Student: The target is a hemerythrin domain-containing protein from Ignavibacteria: MKPTDILKKEHRAIERMLRILDTVAEQAEAGEKIPSFIFRDAIRFLQQFADKCHHGKEEAILFPAMVQKGFSQNGGPIGVMLGEHDEGREHIRAMLSALERYEQNDRSAVRELANHSHAFTELLRMHIHKEDNILFMMAEQSLSETEQQKLLDEFFRVEQDEQTTMMKKELLDLLVRMEGEYVTPQLQK
The starting design is a 63-residue minibinder: MSEKTKKKLKLFLLMLKFAILTGEVDDPDEFIPSYFKFDDDFDREIYRYAKREYYRYLRRRRR
Where do they meet?

Tutor: The binder's first helix lies against a largely hydrophobic patch. Binder F18 sits among target P77, V80, M81, K130, I134 and M138. Binder L11, L14, M15 and K17 together cover target I134, M137 and M138, while binder K10 meets target Q141, and binder L21 and T22 meet target K130. From a loop, binder Y35 touches target G76 and P77. All structures and binding changes here are computed, and none is confirmed by measurement.

Student: The starting design is our template. I claim that the candidate with K17F and F18S binds better. Agree or disagree?

Tutor: Disagree; it is predicted to bind far worse. Binder K17 rests on target I134 and F18 fills the central patch, but the candidate has no reliable placement. Serine probably leaves that patch uncovered, though the two mutations' effects cannot be separated.

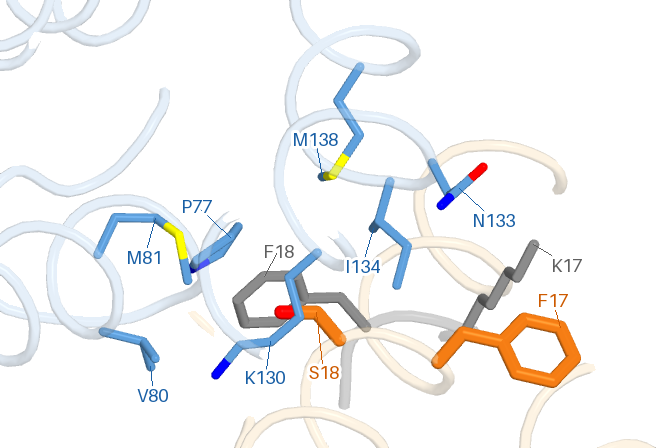
K17F and F18S near target P77, M81, I134 and M138, with old side chains gray, new ones orange and target residues blue. Here and below, any dashes link polar atoms that lie close in one sampled model; the text counts only contacts that most of the models share.

Student: Would F18W with F36Y help or hurt the interaction?

Tutor: Help, and greatly, by prediction. Binder W18 keeps phenylalanine's partners while offering a broader ring. In the loop, F36 has no stable contact, whereas Y36 lies against target G70 and F71. Binder L21 also gains target I134, binder Y35 gains target F71, and binder K37 forms a backbone hydrogen bond with target G70. The loop seems to become a second anchor, but neither mutation can take sole credit. This candidate becomes the template.

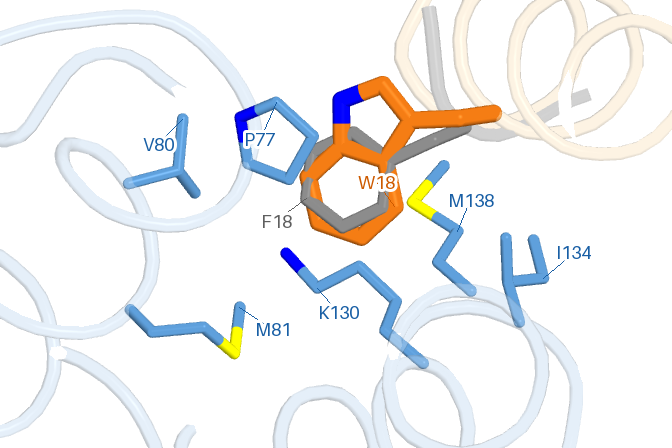
F18W among target P77, V80, M81, K130, I134 and M138.

Student: Can you tell me whether K17S improves affinity?

Tutor: No, predicted affinity drops sharply. Lysine leans on target I134, and with serine no convincing complex emerges. Serine is probably too short to replace lysine's hydrocarbon stem, and it also favors helices less.

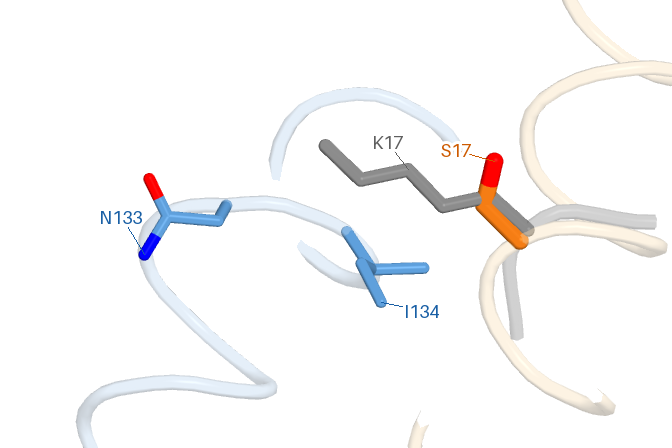
K17S beside target N133 and I134.

Student: What is the net effect of Y35W on binding?

Tutor: A predicted net gain. Tryptophan retains this loop position's contacts with target F71, G76 and P77 and its backbone hydrogen bond with S72, and adds target G75. Glycines leave the backbone exposed, which plausibly suits a wide, flat ring. Y35W joins the template.

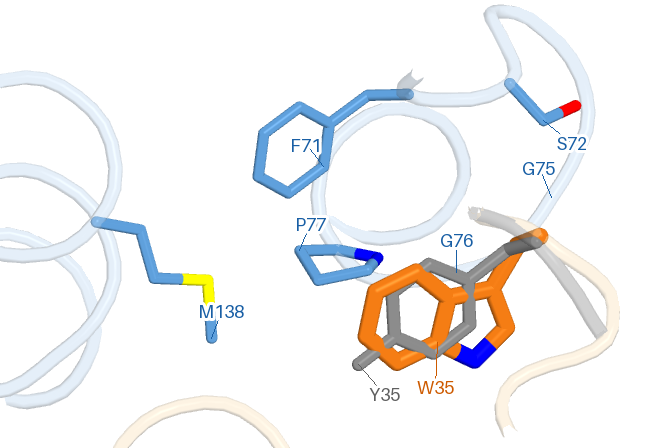
Y35W with target F71, S72, G75, G76 and P77.

Student: In which direction does K37S shift affinity?

Tutor: Neither; affinity is expected to stay about the same. Both loop residues hydrogen-bond to target G70 through the backbone, which is probably why the side chain matters little. The template keeps K37.

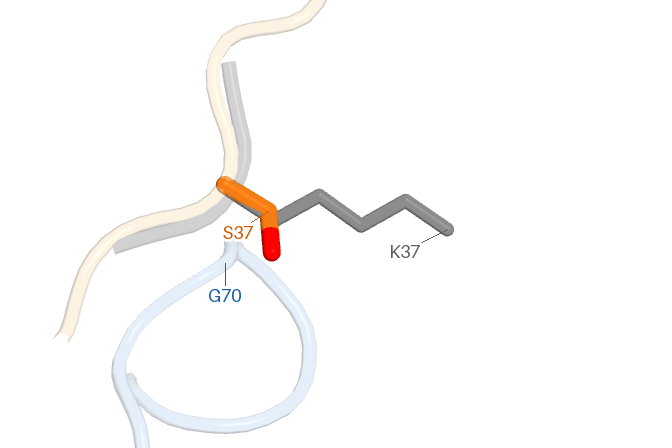
K37S beside target G70.

Student: Suppose I claim that L11Q with W18M beats the template. Do you agree?

Tutor: I disagree; modelled binding is far worse. Binder L11 touches target M138 and W18 spans the central patch, but this candidate cannot be placed with confidence. Glutamine brings a polar group to a greasy contact, and methionine lacks the broad ring. Either or both could be responsible.

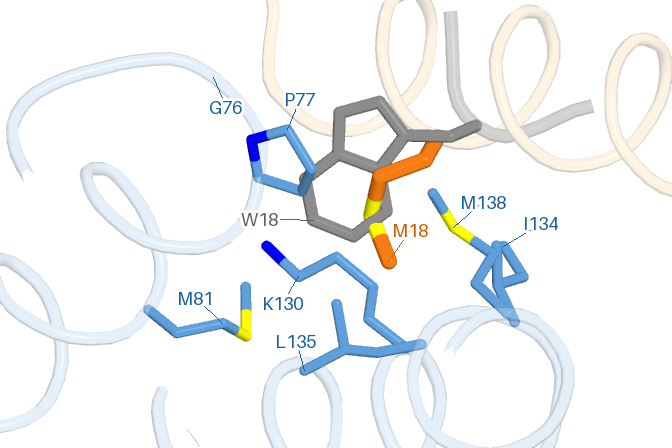
W18M near target P77, M81, K130, I134 and M138.

Student: Would M15V with K17L help or hurt?

Tutor: Hurt, badly, in the prediction. In the current template, binder M15 meets target F71 and binder K17 meets target I134. The candidate has no dependable bound arrangement. Both replacements are hydrophobic, so that alone seems insufficient. Valine is shorter and less suited to helices, and leucine branches where lysine does not, but neither mutation is isolated.

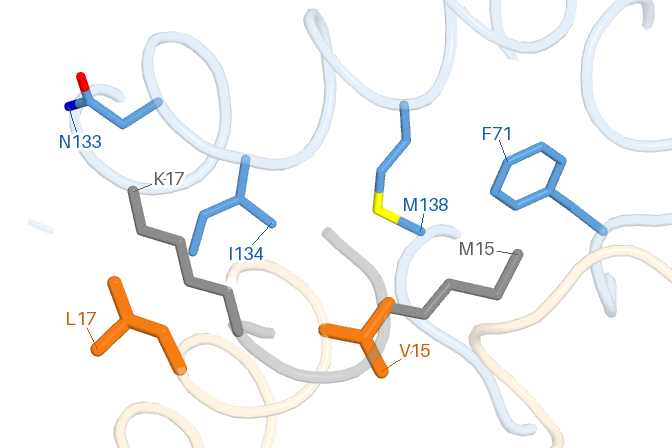
M15V and K17L with target F71, N133, I134 and M138.

Student: Does Y36D with K37N improve affinity?

Tutor: No, computed affinity falls steeply. Binder position 36 loses target G70 and F71, position 37 loses its bond to G70, and the binder shifts. Its M15 and W35 leave target F71, and its W18 leaves target M138. New contacts from binder L11, K17 and L21 to target Q141, N133 and H129, respectively, do not compensate. Since position 37 tolerates serine, the likelier cause is trading a ring for a small charged group, though asparagine may contribute.

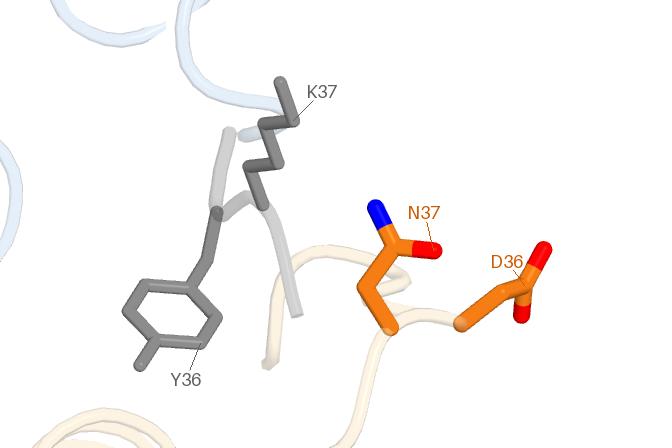
Y36D and K37N, with the old binder laid onto the new pose.

Student: What is the net effect of Y36S alone?

Tutor: A large net loss in predicted binding. Without the tyrosine that lies on target G70 and F71, the binder's placement becomes uncertain. Serine also carries a hydroxyl, so the ring and its reach appear to be what matter.

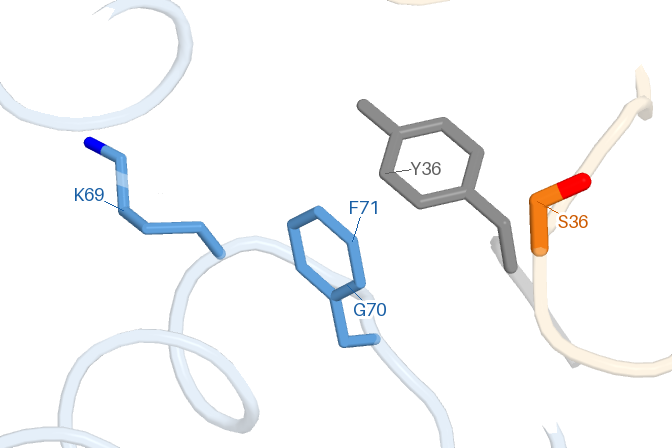
Y36S near target K69, G70 and F71.

Student: Predict which way L11D with M15F moves affinity.

Tutor: Downward; a large drop is expected. Binder L11 and M15 contact target M138 and F71, respectively, and the candidate yields no trustworthy complex. A charge against methionine may be costly, or the rigid phenylalanine may fit poorly. The pairing leaves that open.

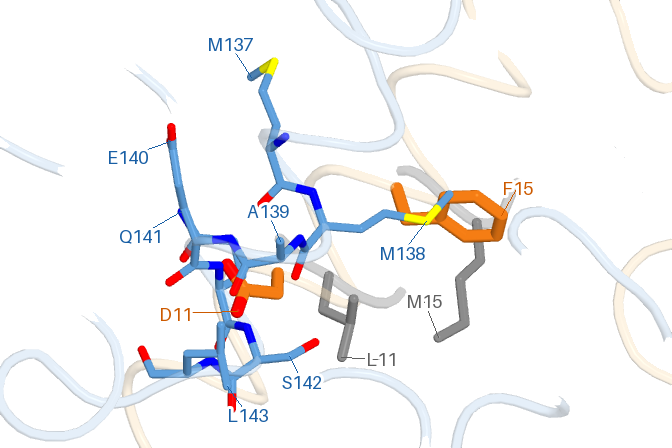
L11D and M15F laid onto the template's pose, near target M137, M138, Q141 and L143.

Student: My claim is that K17Q makes a better binder. Agree or disagree?

Tutor: Disagree; it is predicted to be about equal. Glutamine rests on target I134 just as lysine does. Given the serine result, this suggests that reach matters and a positive charge is optional. K17 stays.

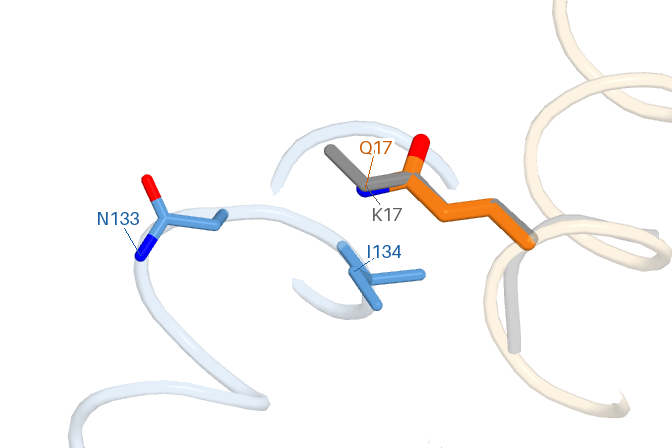
K17Q beside target N133 and I134.

Student: Would K10Y help or hurt?

Tutor: Neither, really, as modelled. Tyrosine keeps lysine's contact with target Q141, while binder L14 and L21 lose target I134. A ring seems to offer no net advantage at this polar edge, so the template is unchanged.

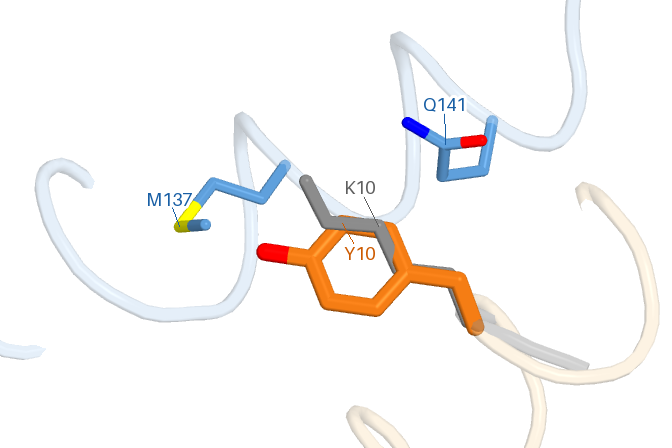
K10Y with target M137 and Q141.

Student: Tell me whether L13M improves affinity.

Tutor: Yes, predicted affinity improves. Position 13 is on the first helix, but neither residue there touches the target consistently, and binder L14 loses target I134. The contacts do not explain this gain. L13M joins the template.

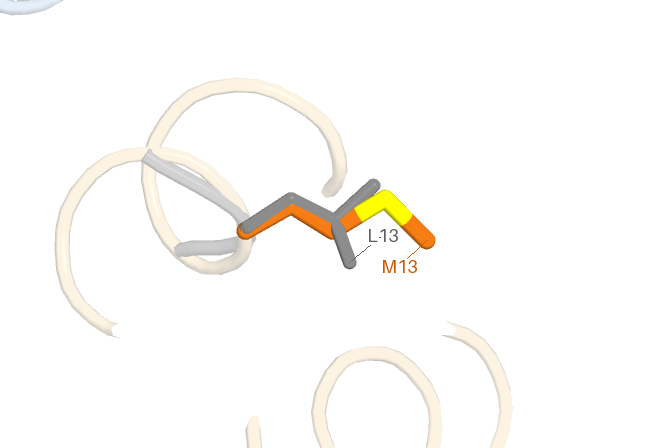
L13M on the binder.

Student: What is the net effect of K17E?

Tutor: A net loss in computed binding, though milder than with serine. Glutamate still reaches target I134. Because the similarly sized glutamine is tolerated, the negative charge is the likely problem, although the contacts reveal no repelling partner.

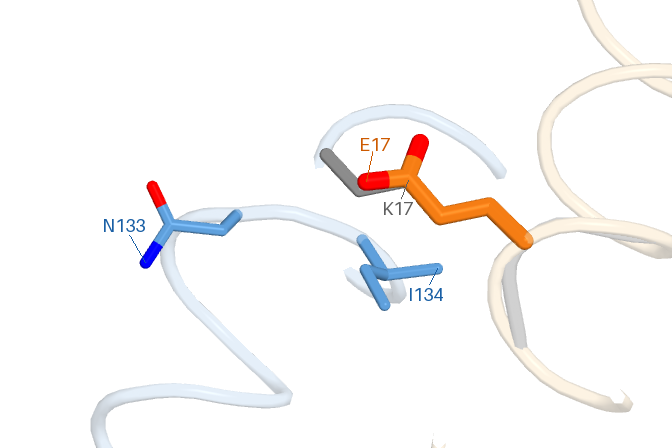
K17E beside target N133 and I134.

Student: Which way does F42E with E53Q shift affinity?

Tutor: Neither way; it is predicted to hold about steady. Both positions are on the binder's second helix, without lasting target contact before or after. Binder K37 gains some packing against target G70, to no evident benefit. Neither mutation is kept.

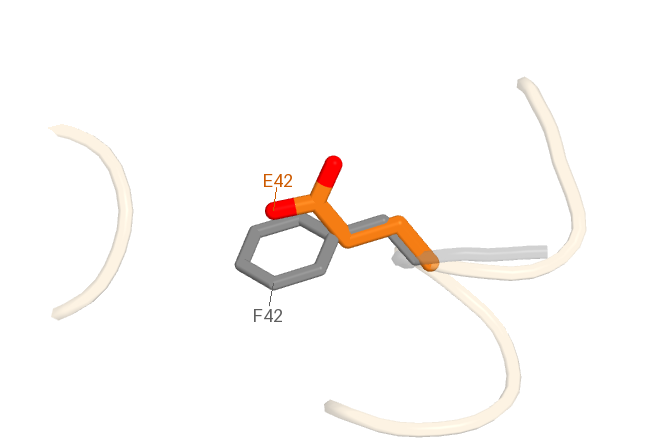
F42E on the binder.

Student: Which design is best overall?

Tutor: The one carrying L13M, F18W, Y35W and F36Y: MSEKTKKKLKLFMLMLKWAILTGEVDDPDEFIPSWYKFDDDFDREIYRYAKREYYRYLRRRRR
It is predicted to bind far better than the start. Its interface is modelled with confidence and also includes binder K7, which touches target Q141 and hydrogen-bonds to the backbone of target L143.

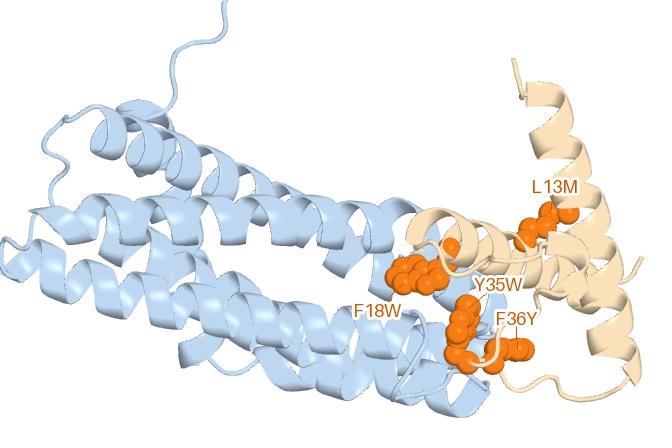
The final complex, with the target pale blue, the binder pale orange, and L13M, F18W, Y35W and F36Y as orange spheres.

Student: So what does this target want from a binder?

Tutor: The predictions favor two aromatic anchors. One is binder W18 on the central hydrophobic patch, supported along the helix by nonpolar L11, L14, M15 and L21. The other is the binder's loop, with W35 over target F71, G75, G76 and P77, Y36 on target G70 and F71, and backbone hydrogen bonds to target S72 and G70.

They also favor a long side chain without negative charge at binder position 17, either lysine or glutamine, and methionine at 13 for reasons unclear. K10Y, K37S and the paired second-helix mutations make little difference. Avoid serine at binder positions 17 and 36, and glutamate at 17. Be wary too of losing the ring at 18, making 11 polar, replacing M15 or putting aspartate at 36, though those predicted losses come only from paired mutations.